The target is a DUF2283 domain-containing protein from unclassified Mesotoga: MKTTIDGYNIIYDDYSDVLYVKERGKISDRGKPFEDDFIILRRNSQTGETVGLTLIDFCKLYRSNYFNDKKLPSPFSIALIDKIASRLDRGK

The starting nanobody, numbered sequentially rather than by an antibody scheme: EVQLQESGGGLVQAGGSLRLSCAASGRTSDIFAMGWFRQAPGKEREFVAEINLFGGSTYYADSVKGRFTISRDNAKNTVYLQMNSLKPEDTAVYYCAAEDAVTLSYDYWGQGTQVTVSS

Computed backbone of the complex, before any changes:
Amino acid sequence: MKTTIDGYNIIYDDYSDVLYVKERGKISDRGKPFEDDFIILRRNSQTGETVGLTLIDFCKLYRSNYFNDKKLPSPFSIALIDKIASRLDRGK
Amino acid sequence: EVQLQESGGGLVQAGGSLRLSCAASGRTSDIFAMGWFRQAPGKEREFVAEINLFGGSTYYADSVKGRFTISRDNAKNTVYLQMNSLKPEDTAVYYCAAEDAVTLSYDYWGQGTQVTVSS
């Protein structure tokens, strides 16, 4: 799935169950683990801002409420993750 | 690999217009979006505009909204930046860039084209 939601560019790879999310117009580095190996923060190397996420095993972990208690850095939030998950369900 | 070639830069008086073009070649199926960035002397590179290549959704920096329009020709893998009501502050090197369709990284860049707006 390739789409845009609320100023974010989004790719979900259903083969690998990986979600890529990035703010439109932002330049990102390769990313670093957040608190575990499933959430990778993508940062602008010049500013240090978090500009994207890579979420590994996305649908698997979303169904288990894995992301609900994570303190994601602004502007990323569980509300954005819920919107993305809702768009994937529509494609089912 | 993707290659990007800009054209259309030049010198223009304030209030004038220019149209930039960027042609993409190579593995164009690897592109999620194409866009324009600019860099003035002594300043950091800044975002100008982006268009995605699957639905044509556009996104603009606040400083250019209402004056600049990004568009594309799907048949030619070419993106255009129409720049109207140009100001001296728009003087910069303008870079075409392409966002990778696997990771959403701006991995592909043109060489840049100079735009100079005289007062």

Every structure and outcome here is computed, and none rests on a measurement.

Binding after E99W is predicted to be sharply reduced. The binder's Glu99, in CDR3, forms a salt bridge with target Lys22 and a hydrogen bond to target Asn9. Tryptophan lies against target Ile11 and Lys22 but makes neither bond, and the binder's Glu50 and Leu104 also lose contacts. Bulk seems a poor trade for charge pairing.

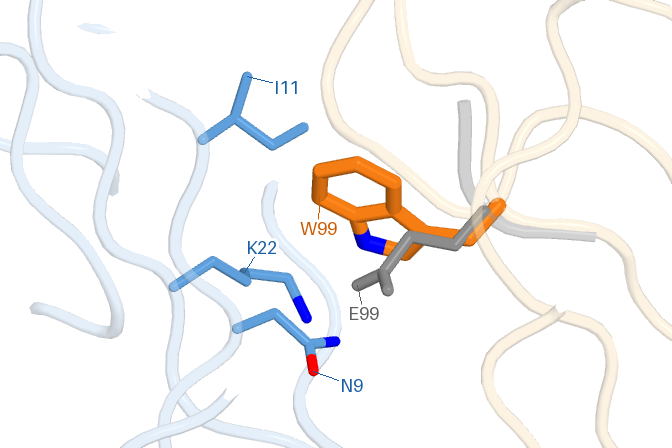
E99W beside target Asn9, Ile11 and Lys22, with the old side chain gray, the new one orange and target residues blue. Only one of the repeated predictions is pictured each time, with dashes for its possible hydrogen bonds; the text counts only contacts that most of the models share.

Predicted affinity after Y59R stands far below that of the best design so far, still the starting sequence. The binder's Tyr59, in CDR2, rests against target Arg24. Arginine keeps that contact but brings like charges together, probably at a cost, and the binder's Glu50 loses its hydrogen bond to the backbone of target Gly25.

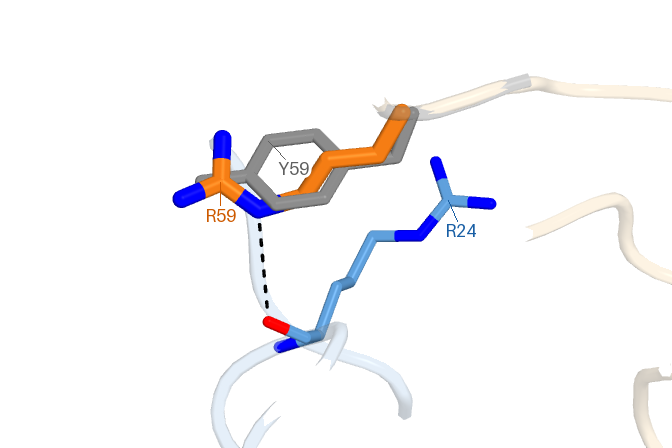
Y59R beside target Arg24.

For L104H, the prediction is much worse binding. The binder's Leu104, in CDR3, nestles among target Asn9, Ile10, Ile11, Tyr20, Val21 and Lys22, its backbone bonding to target Arg42. Histidine loses Ile10 and that bond, and the binder's Ser105 shifts its hydrogen bond from Arg42 to the backbone of target Ser28. A flat, polar ring apparently fits this largely hydrophobic patch poorly.

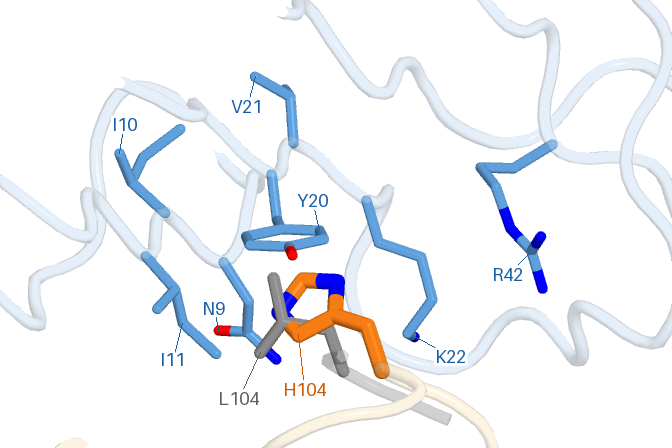
L104H among target Asn9 to Ile11, Tyr20 to Lys22, and Arg42.

Relative to the best design so far, N52Q gives a poorer predicted binder. The binder's Asn52, in CDR2, only grazes target Thr4 and Arg24. The longer glutamine hydrogen-bonds to target Thr4 and Asn9 and leans on Arg24, so the contacts do not explain the decline.

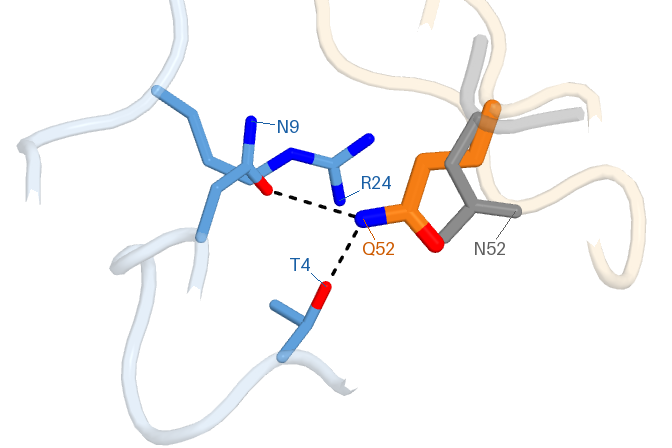
N52Q with target Thr4, Asn9 and Arg24.

Under T103N, computed affinity moves upward, and the replacement is carried forward. This CDR3 position keeps its backbone hydrogen bond to target Arg42, while the asparagine also settles against target Tyr20. That added packing is the likely gain.

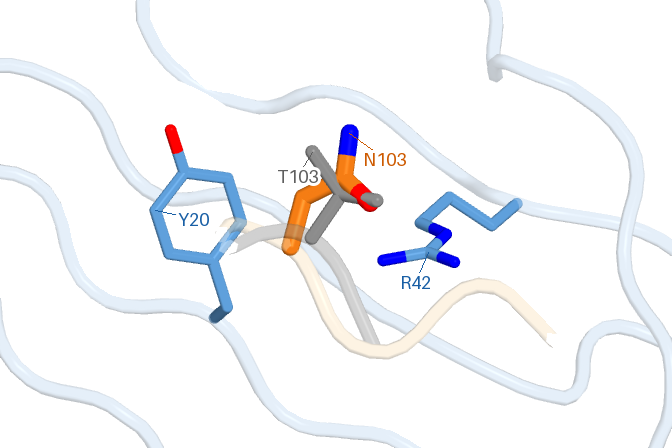
T103N with target Tyr20 and Arg42.

With S57Y, modelled binding suffers against the new best. The binder's Ser57, in CDR2, holds target Arg24 through both backbone and side chain, whereas tyrosine finds no lasting contact. The binder's Asn52 gains a hydrogen bond to target Thr4, but its Glu50 loses a salt bridge to Arg24, suggesting that the ring upsets the network around that arginine.

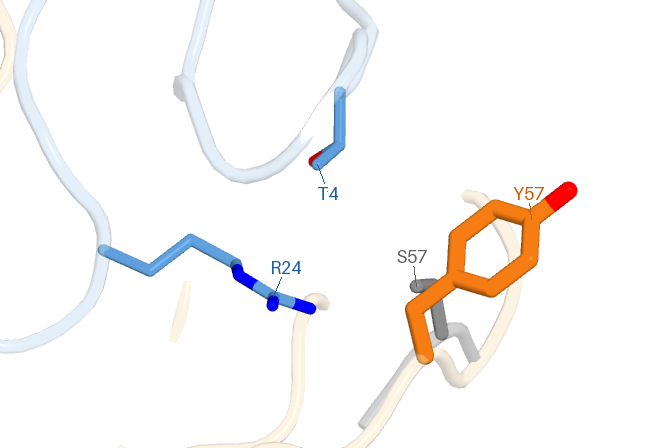
S57Y with target Thr4 and Arg24.

Binding after E50H/V102W is predicted to be greatly reduced. The binder's Glu50, in CDR2, pairs with target Arg24 and hydrogen-bonds to target Asn9 and the Gly25 backbone, while its Val102, in CDR3, only brushes target Ile11 and Tyr20. The variant cannot be placed reliably, so its contacts are unknown, and this step cannot separate the two replacements.

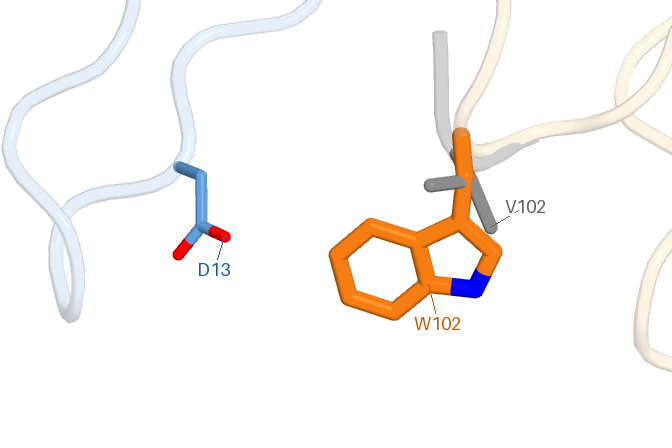
V102W near target Asp13, with the variant laid onto the earlier design's pose.

Computed affinity after E50H/T58L stands far below that of the best design so far. The binder's Thr58, in CDR2, hardly meets target Arg24, and again no trustworthy pose emerges. Suspicion falls on the shared replacement, E50H.

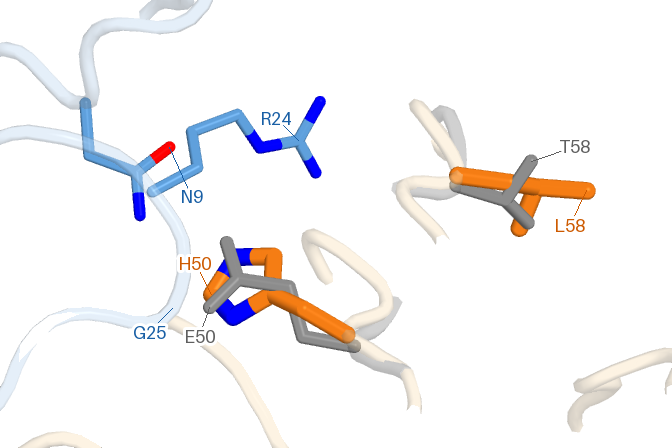
E50H/T58L laid onto the earlier design's pose, near target Asn9, Arg24 and Gly25.

The short version for E50Q is much worse predicted binding. Glutamine keeps nearly the shape of glutamate but cannot form the salt bridge to target Arg24, and this change alone leaves the pose uncertain. The negative charge therefore looks central.

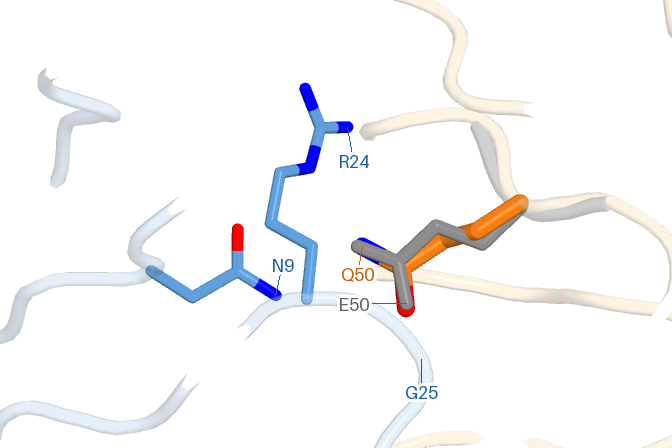
E50Q laid onto the earlier design's pose, near target Asn9, Arg24 and Gly25.

Compared with the best design so far, F32Y/N52I makes a poorer predicted binder. The binder's Phe32, in CDR1, lies across target Lys2, Asn9 and Ile11. Tyrosine keeps these and adds hydrogen bonds to the backbone of target Thr3 and Ile10, while the binder's new Ile52 rests on target Arg24. These added contacts leave the loss unexplained, and either replacement could be responsible.

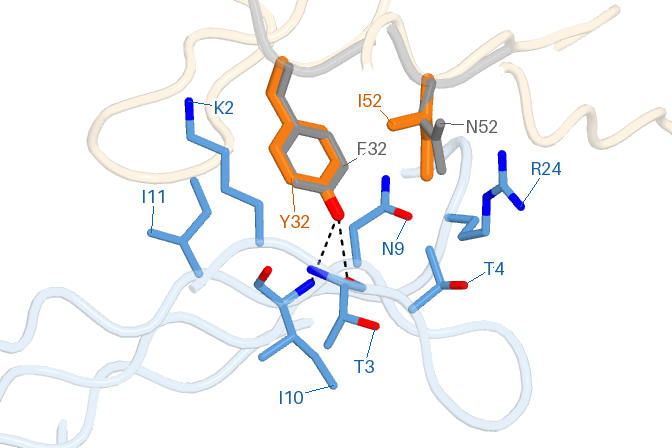
F32Y/N52I with target Lys2 to Thr4, Asn9 to Ile11, and Arg24.

Under Y59F, predicted affinity hardly moves, and tyrosine stays. Phenylalanine lies against target Arg24 as tyrosine does, so the hydroxyl appears dispensable. Taken with Y59R, this suggests that an uncharged aromatic ring is what suits the target's arginine.

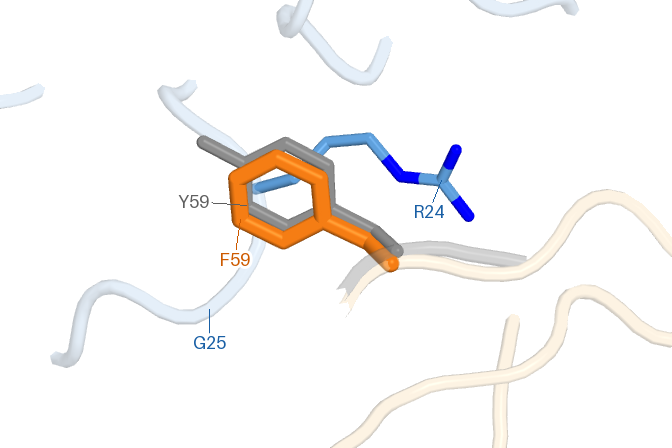
Y59F beside target Arg24 and Gly25.

As for E99Y/L104W, modelled binding suffers badly. The binder's Tyr99 touches target Lys22 without the salt bridge or the bond to target Asn9, and its Trp104 loses target Ile10, Val21 and the backbone bond to Arg42. Both positions have already fared poorly with rings, so both may contribute.

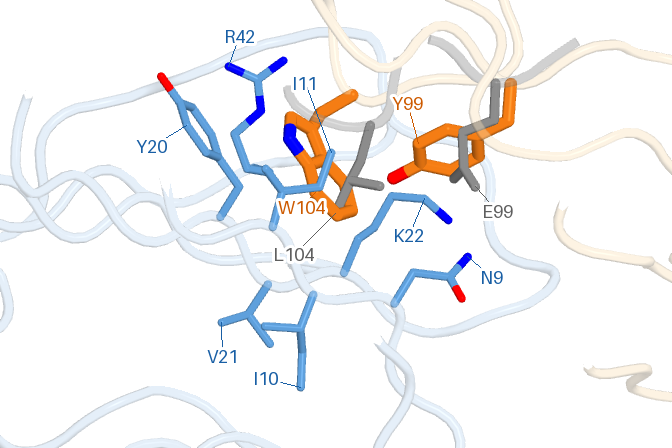
E99Y/L104W among target Asn9 to Ile11, Tyr20 to Lys22, and Arg42.

Binding after D100N/Y106W is predicted to improve, and both CDR3 replacements join T103N. The binder's Tyr106 only skims target Lys22 and the Gly25 to Ile27 loop, whereas tryptophan packs against Ile27 and hydrogen-bonds to the Lys26 backbone. Binder position 100 scarcely reaches target Ile11 either way. The gain comes despite the binder's Glu99 losing its packing on Lys22 and its Ser105 losing a bond to target Arg42. The contacts point to tryptophan, but neither replacement is tested alone.

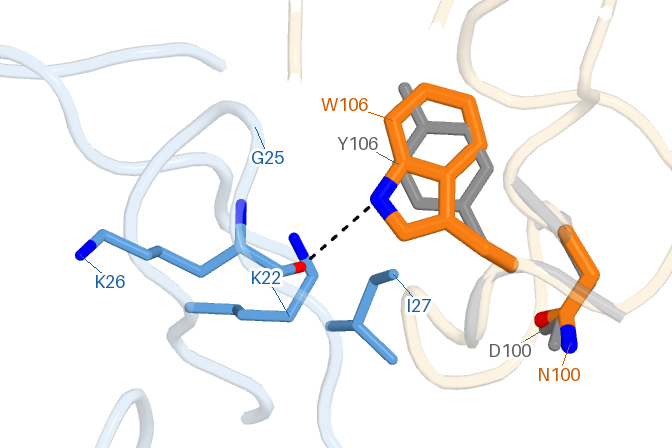
D100N/Y106W with target Lys22, Gly25, Lys26 and Ile27.

Expected affinity after F32D/N52S stands far below that of the new best, and the variant has no dependable pose. Aspartate removes the ring that covers target Lys2, Asn9 and Ile11, while serine shortens a side chain that makes little contact. Losing the ring is a plausible cause, though this pair alone cannot establish it.

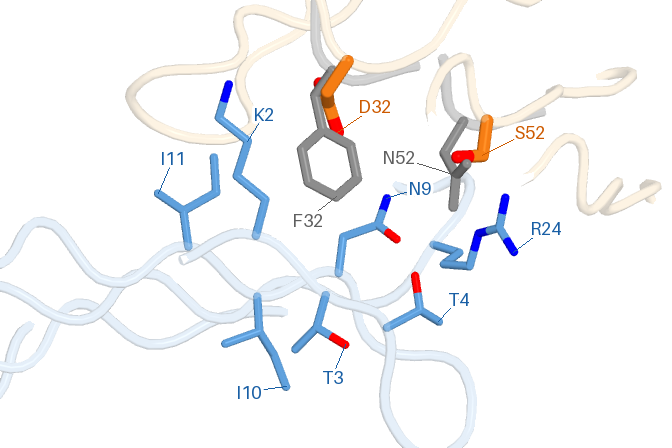
F32D/N52S with target Lys2 to Thr4, Asn9 to Ile11, and Arg24.

For F32W/V102T, the prediction is far weaker binding. The binder's Trp32 keeps the phenylalanine's partners and adds target Thr3, while its Thr102 stays as peripheral as valine. Elsewhere, binder Phe54 loses target Thr3 and binder Leu104 loses target Val21. The larger ring may unsettle the fit, but the threonine cannot be ruled out.

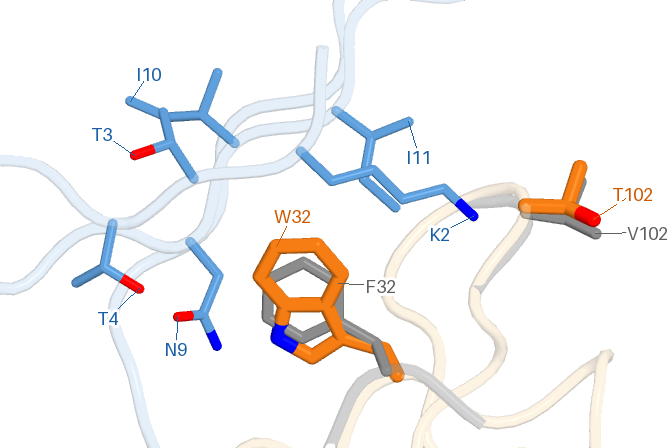
F32W/V102T with target Lys2 to Thr4 and Asn9 to Ile11.

Relative to the best design so far, S57Y/N103G makes a much poorer predicted binder. Tyrosine again gives up the hydrogen bonds to target Arg24, and the binder's Glu50 again loses its salt bridge. Glycine barely reaches target Tyr20 and Arg42. The drop exceeds that of S57Y alone on the earlier design, hinting that the binder's Asn103 matters too.

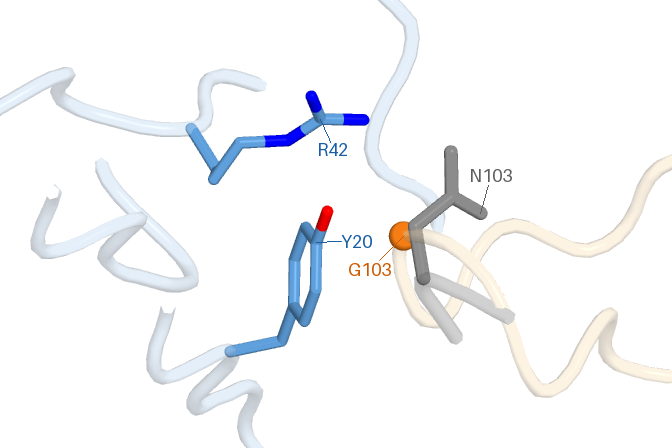
N103G with target Tyr20 and Arg42.

Under E99I, computed affinity moves downward. Isoleucine only grazes target Asn9 and Lys22, forming neither of the glutamate's bonds, and the binder's Leu104 loses its backbone bond to target Arg42. As with tryptophan, a hydrophobic side chain seems unable to stand in for the carboxylate.

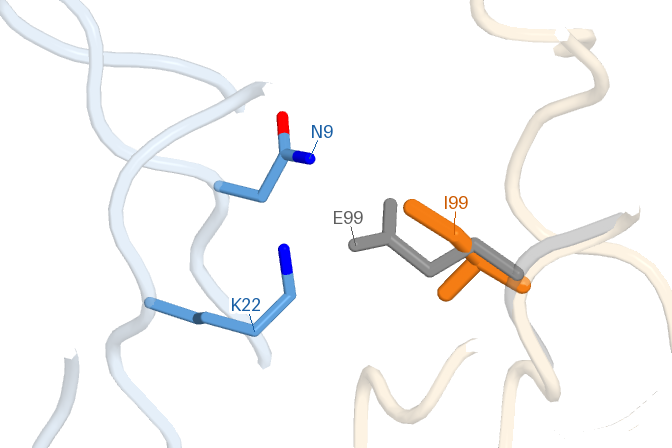
E99I beside target Asn9 and Lys22.

With F54E, modelled binding is essentially unaffected, and phenylalanine stays. The binder's Phe54, in CDR2, rests on target Lys2 and Thr3, whereas glutamate makes no stable contact. The binder's Asn52 gains hydrogen bonds to target Thr4 and Arg24, which may compensate, or the ring may simply contribute little.

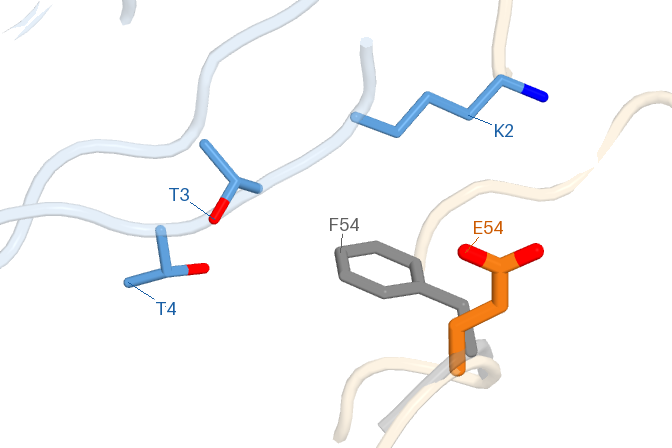
F54E with target Lys2, Thr3 and Thr4.

Binding after N52S is predicted to be about unchanged, so asparagine stays. Serine makes the same glancing contact with target Thr4 and Arg24, although the binder's Phe54 slips off target Thr3. This neutral result points to F32D as the damaging half of F32D/N52S.

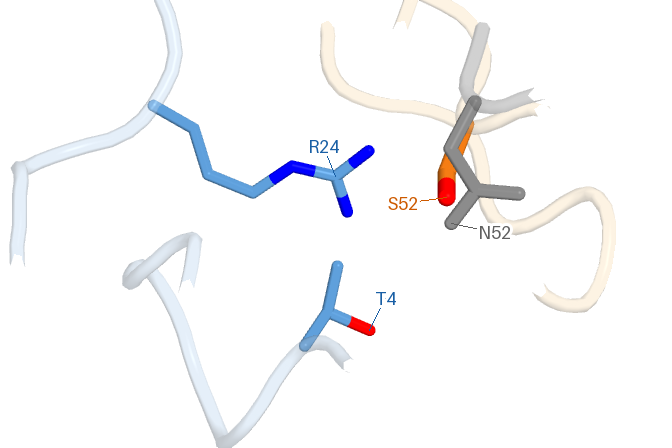
N52S with target Thr4 and Arg24.

The best design overall carries D100N/T103N/Y106W and is predicted to bind far better than the start, with a confidently modelled interface: EVQLQESGGGLVQAGGSLRLSCAASGRTSDIFAMGWFRQAPGKEREFVAEINLFGGSTYYADSVKGRFTISRDNAKNTVYLQMNSLKPEDTAVYYCAAENAVNLSWDYWGQGTQVTVSS

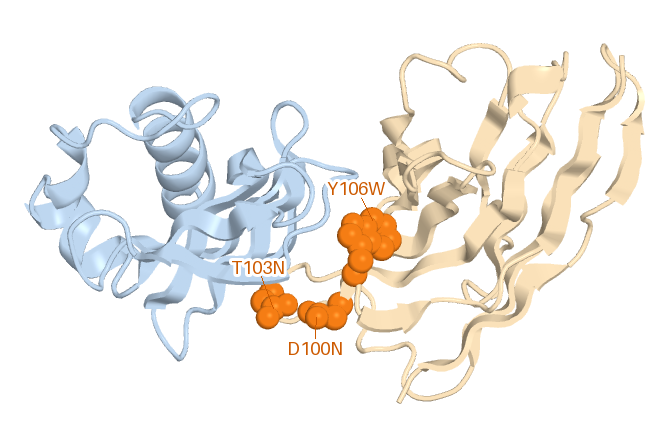
The final complex, with the target pale blue, the binder pale orange and the side chains of D100N/T103N/Y106W as orange spheres.

The predictions favor a binder that meets this target's basic residues with carboxylates: binder Glu50 for target Arg24, and binder Glu99 for target Lys22, both also bonding to target Asn9. Around Arg24, they favor a small hydrogen-bonding serine at binder position 57 and an aromatic ring at 59. The binder's Phe32 and Leu104 cover the target's strands, and its Asn103 adds packing on target Tyr20. The target's Gly25 to Ile27 loop meets the binder's framework Phe37, Phe47 and Trp109, along with Trp106, which is favored in company with Asn100.

There is some freedom on the binder, with serine tolerated at 52, glutamate at 54 and phenylalanine at 59. The predictions argue against neutralizing either key glutamate, placing a positive charge at 59, putting rings at 57, 99 or 104, or trading Phe32 for aspartate. Extra hydrogen bonds, as N52Q shows, do not by themselves bring better predicted binding.